Engineer: The target is an SRPBCC domain-containing protein from Geobacteraceae: MAELTTEITLDAPVERIWQLLTDFGLYPEWNPLFTKATGPVNPGERFDLVVKLPGMDPFPIKPVLQEAEPKSRLSWQSSMISSVVLSWTFCYELHCLSSERLRITQRSLFKGLLSPLFTFAMKKPVTDGMNSLNDALKRWGEKGNVSCMKC

The starting nanobody, numbered sequentially along its chain, is: EVQLVESGGRLVRTGGSLRLSCAASGFTFDDYVEGWFRQAPGKEREVVAAILREADITTHASFVKGRFTISRDNAKNTVYLQMNSLKPEDTAVYYCAAIPARPRGGRFFPTYWGQGTQVTVSS

A model of the two together, with the target as the first chain:
């Protein structure tokens, strides 16, 4: 089974966090899980992404961006062999709690026939990487003055 | 360096049984998912079954449910596919594959393939 999730609450406006998540050029400066990202932030298009999981060598993937709903949801999917065999989906979900406070949920899911095997093998390193990303979001995201306009 | 050698593919009659073997060298199974794929003429290669040694977890495609069983002999570095109640639609080249269970060498889950073994099921 299934989906790996983490959740953290930040004292930051959603606009700042959305900018941080969508400005791929800045990932090397703050993002410990996705250490480099290059390409368009357009649903349906591929981009280049470097993933660094704790205890492992970094590796590049070429995911397809799935969703980019402003200030709400950003997700992508990468596959091995084909999406029927194995795919890996990652999603940020942003929920405004107030003008200066939001909740971020990260979701990661392996799908396809091989997914039970890879979910078992990758559960800990992926969860640890997502927690590292949460720590970075708190450190780098709680410094702004741009507020959530509507919650 | 990583080598996978399939054997056991033959002509069999409908309803018959056959066991495929995949001998592996150049790596340890502790680090890999191993699986069987097949490709029939004019069709795309599809996964049949796979096994993760570390947790003894297996998965089988729905089209072989109850008929095929994947298993492993870790002492021999060999993975088996026991095929029972064979049907003409099972006719295909069967490939052994190994996939690192964790990213390695700067690649996202590279797949290593054997050369394949032909299974033909006659009426």
């Amino acid at each position: 089974m299934a989906e790996l999730t983490t959740e953290i609450t930040l004292d930051a406006p959603v606009e700042r966090i959305w900018q941080l998540l969508t400005d791929f050029g800045l990932y090397p400066e703050w993002n410990p899980l996705f250490t480099k990202a290059t390409g368009p932030v357009n649903p349906g298009e591929r981009f280049d992404l470097v993933v660094k999981l704790p205890g492992m060598d970094p590796f590049p993937i070429k995911p397809v961006l799935q969703e980019a709903e402003p200030k709400s949801r950003l997700s992508w999917q990468s596959s091995m062999i084909s999406s029927v065999v194995l795919s890996w989906t990652f999603c940020y979900e942003l929920h405004c709690l107030s003008s200066e406070r939001l909740r971020i949920t990260q979701r990661s899911l392996f799908k396809g026939l091989l997914s039970p095997l890879f979910t078992f093998a990758m559960k800990k390193p992926v969860t640890d990487g997502m927690n590292s990303l949460n720590d970075a979001l708190k450190r780098w995201g709680e410094k702004g003055n741009v507020s959530c306009m509507k919650c | 360096e990583v080598q996978l050698v399939e054997s056991g593919g033959r002509l069999v009659r409908t309803g018959g049984s056959l066991r495929l073997s995949c001998a592996a060298s150049g790596f340890t199974f502790d680090d890999y998912v191993e699986g069987w794929f097949r490709q029939a003429p004019g069709k795309e290669r599809e996964v049949v079954a796979a096994i993760l040694r570390e947790a003894d977890i297996t998965t089988h495609a729905s089209f072989v449910k109850g008929r095929f069983t994947i298993s492993r002999d870790n002492a021999k570095n060999t993975v088996y596919l026991q095929m029972n109640s064979l049907k003409p639609e099972d006719t295909a080249v069967y490939y052994c594959a190994a996939i690192p269970a964790r990213p390695r060498g700067g690649r996202f889950f590279p797949t290593y393939w054997g050369q394949g073994t032909q299974v033909t099921v006659s009426s």

Analyst: Every structure and outcome here is a computed prediction, not a laboratory measurement.

Engineer: What do p.Glu54Ser and p.Ile57Leu do in the nanobody's CDR2?

Analyst: They are predicted to improve binding, and both are kept. Leu57 lies against target Leu117 and Phe120, as isoleucine does, and neither residue at 54 makes a lasting contact. Leucine's shape may suit this helical patch, but the contacts don't explain the gain.

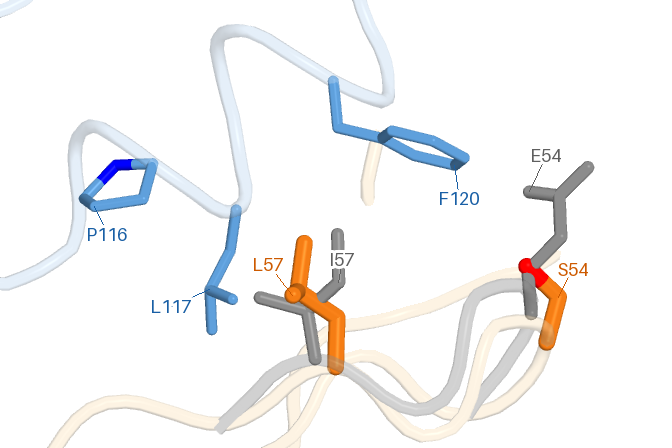
Mutations p.Ile57Leu and p.Glu54Ser, with old side chains gray, new ones orange, and target Pro116, Leu117 and Phe120 blue. These views use one predicted model apiece and draw its polar contacts as dashes; only those that persist from model to model count as bonds in the text.

Engineer: What about adding p.Ala50Val in CDR2 and p.Ala101Lys in CDR3?

Analyst: That is a large predicted loss, so both are dropped. Ala50 grazes target Leu114 and Leu117, and Ala101 grazes target Phe118, Ala121 and Met122. The mutant cannot be placed reliably, so crowding, or a charge among nonpolar residues, is only a possible cause.

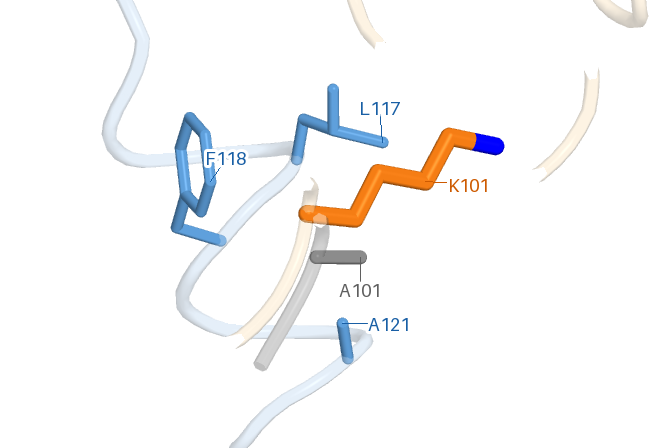
Mutation p.Ala101Lys with target Leu117, Phe118 and Ala121.

Engineer: And p.Thr58Met with p.Ile99Val?

Analyst: The pair is computed to be unfavorable and is set aside. Binder position 58 still brushes target Leu117, and Val99 in CDR3 keeps isoleucine's contacts with target Met80 and Phe118. These contacts leave the loss unexplained.

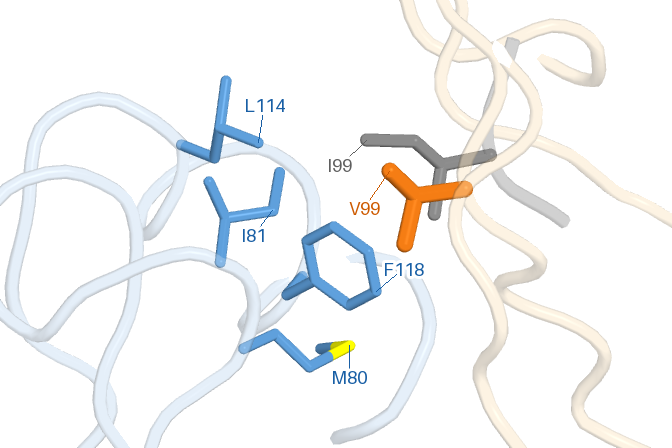
Mutation p.Ile99Val with target Met80, Ile81, Leu114 and Phe118.

Engineer: How do p.Thr59Ser, p.Gly106Asp, p.Arg107Lys and p.Phe109Ile fare?

Analyst: They are predicted to impair binding and are not kept. Ser59 preserves the hydrogen bond to the backbone of target Leu113 but, lacking threonine's methyl, loses target Leu117. Binder Phe109 rests on target Met80, Phe118 and Met122, whereas Ile109 only skims Met80 and Ile81. Binder positions 106 and 107 stay peripheral. Reduced nonpolar packing is a plausible cause.

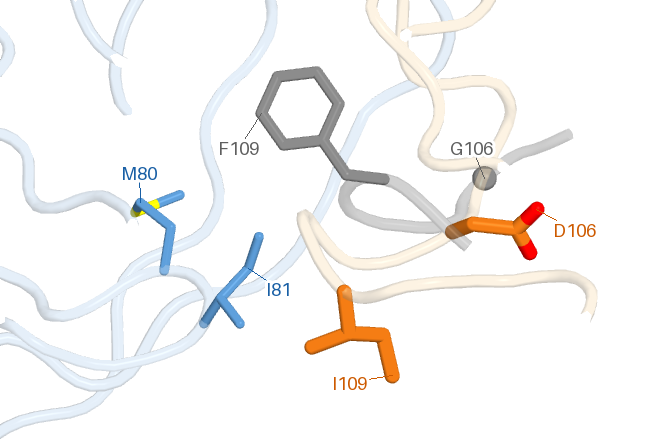
Mutations p.Phe109Ile and p.Gly106Asp with target Met80 and Ile81, the old binder overlaid on the new pose.

Engineer: What happens with p.Leu57Lys and p.Gly106Val?

Analyst: A predicted loss, leaving the best design so far unchanged. Lys57 keeps target Phe120 but loses Leu117, and binder Thr59 loses its hydrogen bond. Val106, like glycine, hardly reaches the target. A charged residue at 57 may fit the nonpolar helix poorly.

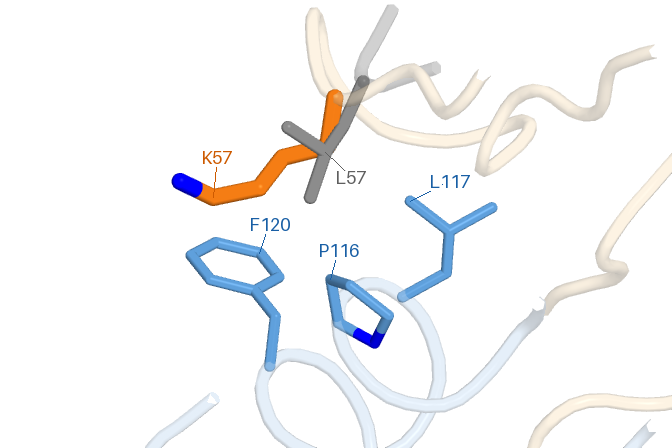
Mutation p.Leu57Lys with target Pro116, Leu117 and Phe120.

Engineer: And p.Ile51Leu with p.Gly105Ile?

Analyst: This mutant is computed to be unfavorable and is discarded. Before and after, binder position 51 only grazes target Leu117, and 105 grazes target Asp57, so the contacts offer no explanation.

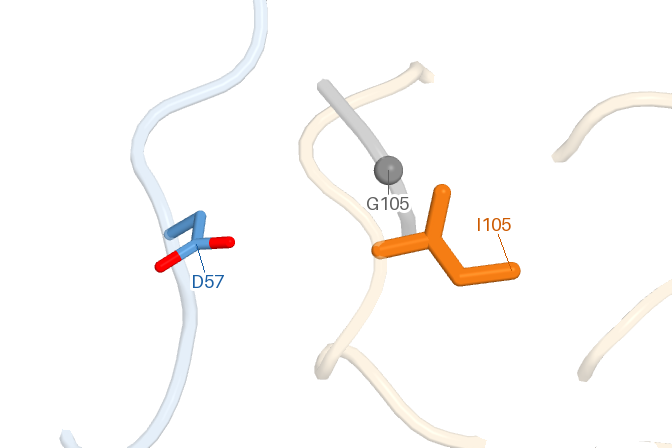
Mutation p.Gly105Ile with target Asp57.

Engineer: What about p.Thr59Val, p.Ile99Leu, p.Ala101Trp and p.Arg107Phe?

Analyst: They are predicted to impair binding severely, and none stays. Val59 touches target Leu113, Pro116 and Leu117 but has no hydroxyl for the hydrogen bond. Leu99 trades target Met80 and Phe118 for Ile81. At formerly marginal positions, Trp101 meets target Ala121 and Met122, and Phe107 meets Met56, Phe59 and Met122. Meanwhile, binder Val33, Arg102 and Pro103 lose packing, so the added bulk may displace useful interactions.

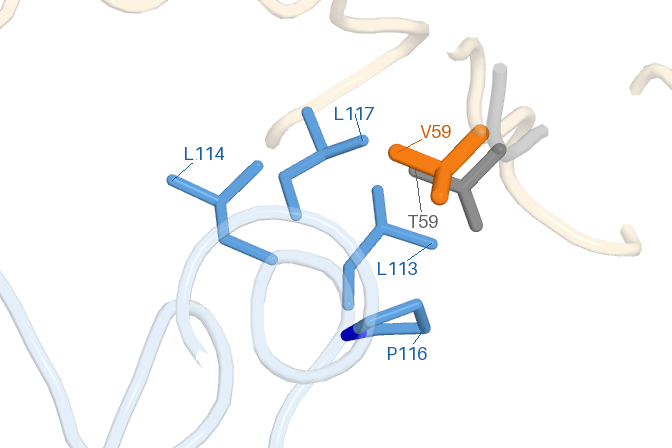
Mutation p.Thr59Val with target Leu113, Leu114, Pro116 and Leu117.

Engineer: How about p.Leu52Tyr, p.Ala55Phe, p.Thr58Ser and p.Pro100Leu?

Analyst: The set gives a predicted loss and is dropped. Tyr52 keeps target Leu117 but exchanges Phe120 for Ala121, while Phe55 touches target Phe120 just as alanine does. Binder positions 58 and 100 make little contact either way, and binder Phe37 and Phe108 lose packing. The larger CDR2 rings may shift the fit.

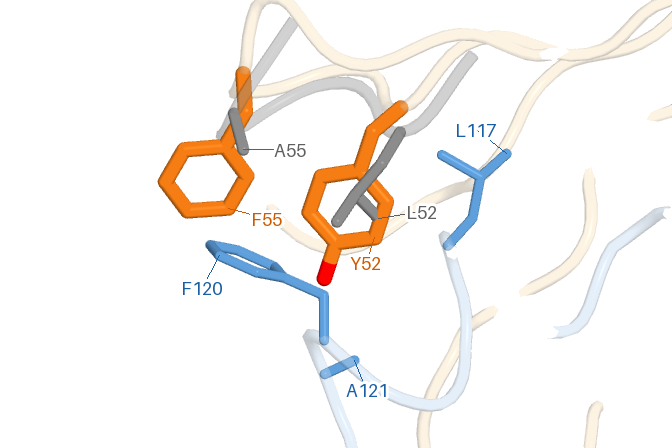
Mutations p.Leu52Tyr and p.Ala55Phe with target Leu117, Phe120 and Ala121.

Engineer: What comes of p.Phe29Asp, p.Pro100Asp, p.Phe108Pro and p.Phe109Leu?

Analyst: Together they are computed to be favorable, and this becomes the best design so far. Pro108 keeps target Phe59 while giving up Ile61 and Trp88. Leu109 keeps target Met80 and Phe118 and trades Met122 for Ile81. Neither aspartate makes a stable contact. Binder Ala101 now settles on target Phe118, and binder Arg102 hydrogen-bonds to the backbone of target Gly55, although binder Phe37 and Ile99 lose packing. CDR3 may sit better, but no single mutation can take the credit.

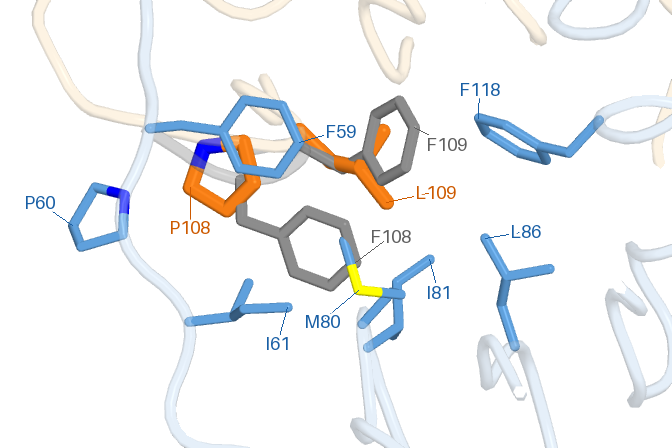
Mutations p.Phe109Leu and p.Phe108Pro with target Phe59, Ile61, Met80, Ile81 and Phe118.

Engineer: From there, what do p.Pro103Gly and p.Leu109Gly do?

Analyst: The predicted loss is large, so neither is kept. The side chains that meet target Met56 and Phe59, and Met80, Ile81 and Phe118, are gone, and no dependable binding arrangement emerges. Glycine probably both removes nonpolar anchors and loosens the loop.

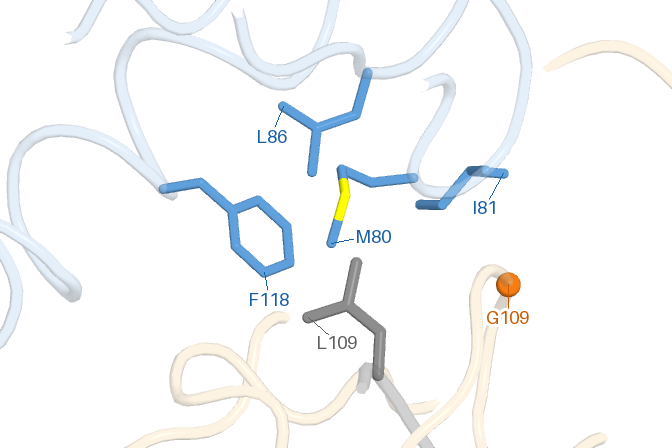
Mutation p.Leu109Gly with target Met80, Ile81, Leu86 and Phe118, the mutant overlaid on the earlier design's pose.

Engineer: And p.Ala101Leu with p.Arg104Ser?

Analyst: These bring a predicted gain and are carried forward. Leu101 meets target Phe118, as alanine does, and Ser104, like arginine, only brushes target Asp57. Elsewhere, binder Val33, Leu52 and Leu57 gain target Leu114, Ala121 and Leu117, respectively, while binder Val33 and Ile99 leave target Phe118 and Arg102 leaves target Met56. Leucine may cover Phe118 more fully, though its effect is not isolated.

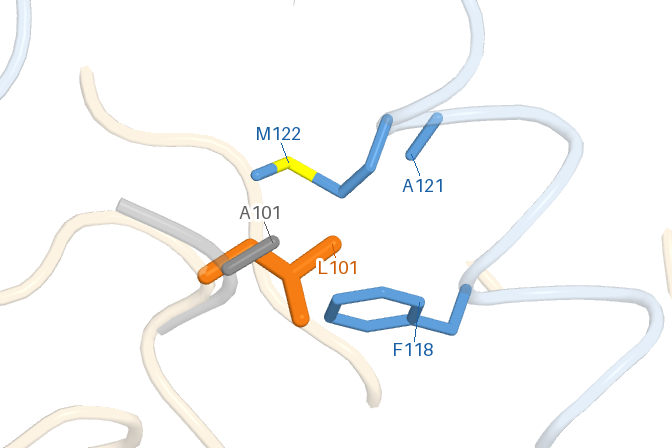
Mutation p.Ala101Leu with target Phe118, Ala121 and Met122.

Engineer: What about p.Leu57Ile and p.Leu109Tyr?

Analyst: They are computed to be strongly unfavorable and are dropped. Ile57 retains target Leu117 and Phe120. Tyr109 keeps target Met80 but swaps Ile81 for Phe118, and binder Pro108 loses Met80. A bulky ring with a polar hydroxyl may fit badly here, though the reversion at 57 could contribute.

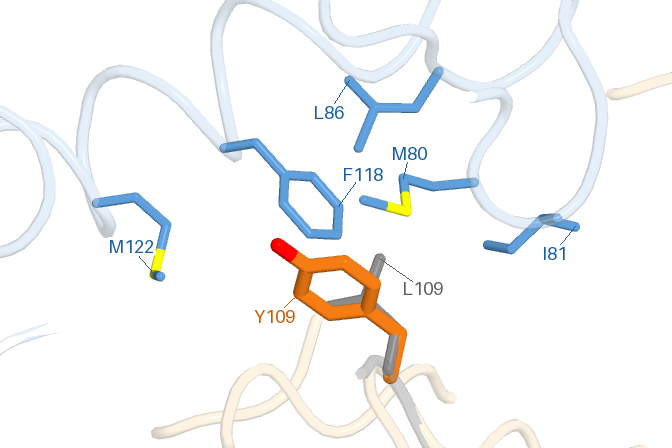
Mutation p.Leu109Tyr with target Met80, Ile81, Leu86, Phe118 and Met122.

Engineer: How do p.Leu52Ile and p.Ser104Ile compare?

Analyst: With a large predicted loss, neither is retained. Ile52 keeps target Phe120 but moves from Ala121 to Leu117, while binder position 104 still skims target Asp57. Binder Val33 loses target Leu114, and Arg102 loses its hydrogen bond. Branching close to the backbone may disturb either loop.

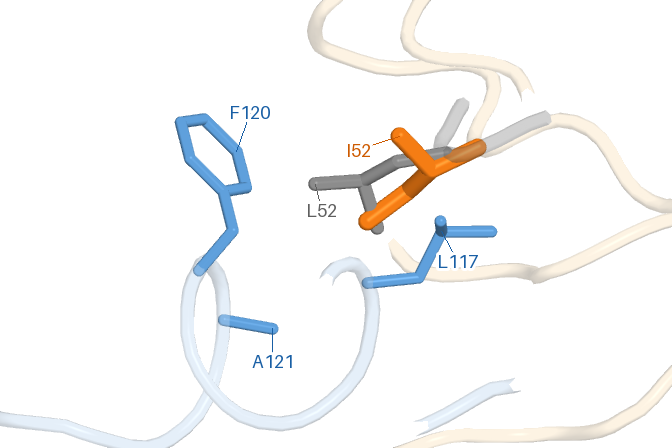
Mutation p.Leu52Ile with target Leu117, Phe120 and Ala121.

Engineer: And p.Ile51Val with p.Arg107Leu?

Analyst: The pair is predicted to impair binding and is set aside. Binder position 51 remains marginal. Where Arg107 grazes target Phe59, Leu107 lies against Ile61 and Met80, and binder Leu109 gains a backbone hydrogen bond with Met80. However, binder Pro108 leaves target Phe59 and Met80 for Ile81. The new contacts may not repay that rearrangement.

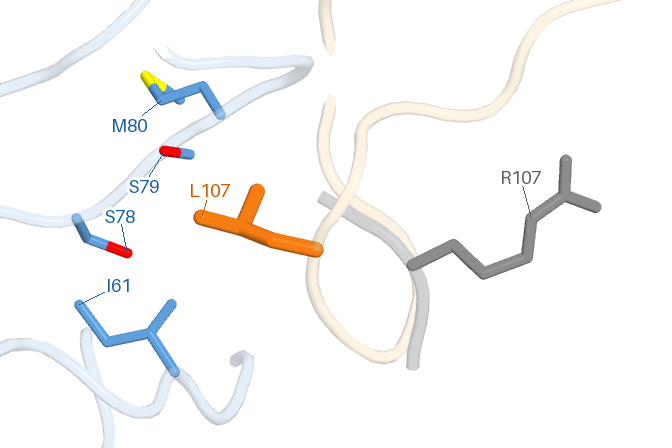
Mutation p.Arg107Leu with target Ile61, Ser78, Ser79 and Met80, the old binder overlaid on the new pose.

Engineer: What do the reversions p.Ser104Arg and p.Pro108Phe do?

Analyst: They are computed to be unfavorable, so the best design so far stands. Phe108 adds target Phe118 to proline's Phe59 and Met80, and Arg104 stays at the fringe of target Asp57. The contacts don't account for the loss.

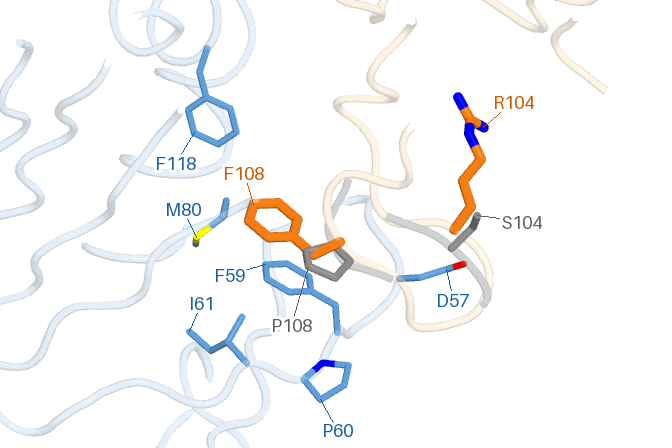
Mutations p.Pro108Phe and p.Ser104Arg with target Asp57, Phe59, Met80 and Phe118.

Engineer: What if p.Asp29Ser and p.Ser54Glu accompany p.Ser104Arg and p.Pro108Phe?

Analyst: Again there is a predicted loss, and nothing is kept. Phe108 and Arg104 behave as in the previous mutant, Ser29 has no lasting contact, and Glu54 newly brushes target Phe120 and Ala121. Binder Leu101 gains target Met122, and the Gly105 backbone bonds to target Asp57. Proline's restraint on the loop may matter more than added contact, but both mutants also restore Arg104.

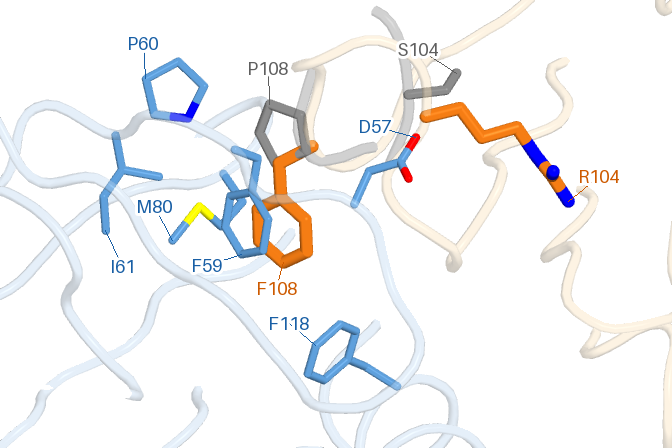
Mutations p.Pro108Phe and p.Ser104Arg in this mutant, with target Asp57, Phe59, Met80 and Phe118.

Engineer: How about p.Val33Trp, p.Leu52Tyr, p.Thr59Gln and p.Pro103Tyr?

Analyst: They are predicted to impair binding greatly and are discarded. The nanobody docks differently. Trp33 in CDR1 leaves target Leu114 and Leu117 for Ala121, Tyr52 leaves target Phe120 and Ala121 for Met56, and Tyr103 leaves target Met56 and Phe59 for Met80. Gln59 bonds to the target backbone at Ala121 instead of Leu113. The original arrangement probably cannot accommodate all this bulk.

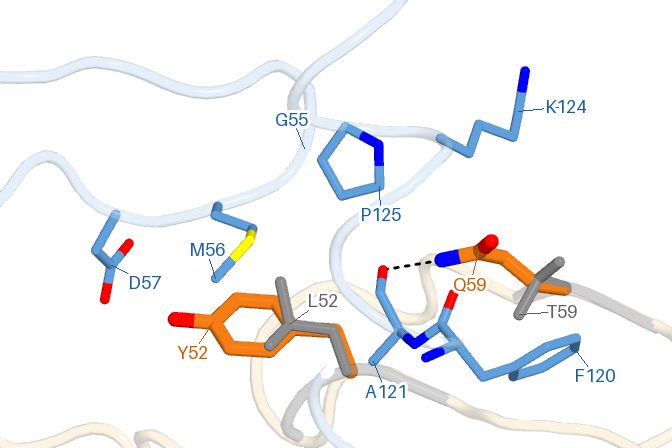
Mutations p.Thr59Gln and p.Leu52Tyr with target Met56, Phe120, Ala121 and Lys124, the old binder overlaid on the new pose.

Engineer: And p.Val33Trp, p.Leu101Trp, p.Arg102Leu and p.Gly106Tyr?

Analyst: This mutant is computed to be highly unfavorable and is dropped. It has no trustworthy placement, so its contacts are unknown. The tryptophans may crowd target Leu114, Leu117 and Phe118, where valine and leucine fit. The mutant also replaces the arginine bonded to target Gly55 and the glycine grazing target Pro60.

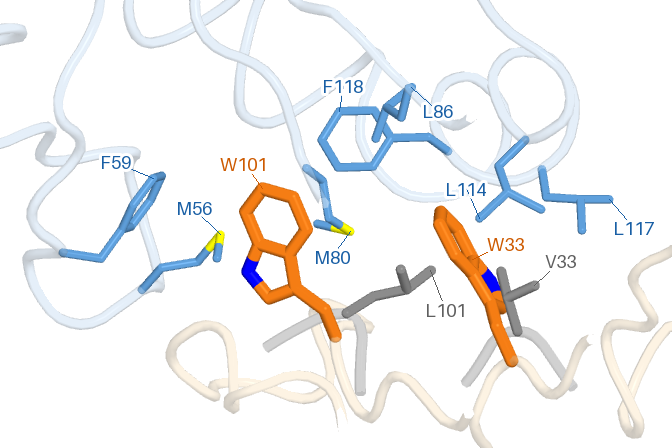
Mutations p.Leu101Trp and p.Val33Trp with target Met56, Phe59, Met80, Leu114, Leu117 and Phe118.

Engineer: Which design is best overall?

Analyst: The one combining p.Phe29Asp, p.Glu54Ser, p.Ile57Leu, p.Pro100Asp, p.Ala101Leu, p.Arg104Ser, p.Phe108Pro and p.Phe109Leu. It has a confidently modelled interface and a large predicted gain over the start: EVQLVESGGRLVRTGGSLRLSCAASGFTDDDYVEGWFRQAPGKEREVVAAILRSADLTTHASFVKGRFTISRDNAKNTVYLQMNSLKPEDTAVYYCAAIDLRPSGGRPLPTYWGQGTQVTVSS

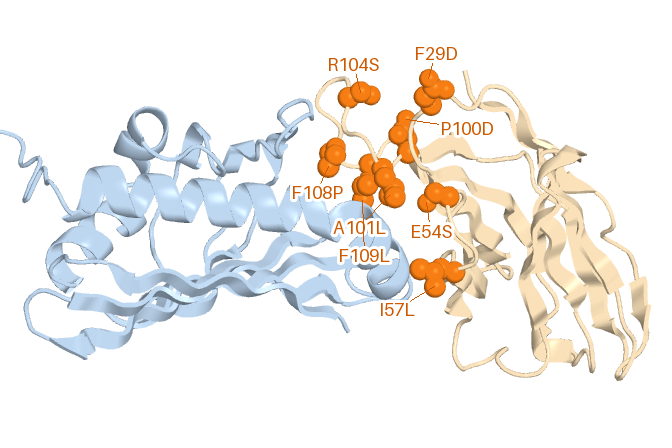
The final complex, with the target pale blue, the binder pale orange, and side chains that differ from the start as orange spheres.

Engineer: What does this target want from a binder?

Analyst: The predictions favor small to medium nonpolar side chains. Binder Val33, Leu52, Ala55, Leu57 and Leu101 cover the target's helical Leu114, Leu117, Phe118, Phe120 and Ala121, while framework Val47 meets target Val85 and Leu113. In CDR3, Ile99, Pro103, Pro108 and Leu109 cover target Met56, Phe59, Met80 and Ile81. Binder Thr59 and Arg102 supply hydrogen bonds to the target backbone at Leu113 and Gly55, and serine is favored at the peripheral positions 54 and 104.

The predictions disfavor binders with lysine at 57 or 101, large aromatics at 33, 52 or 101, glycine in place of the CDR3 anchors, or tyrosine at 109. Since the mutations come in groups, these preferences are inferences. Overall, the predictions favor preserving the fit and those hydrogen bonds over simply adding contacts.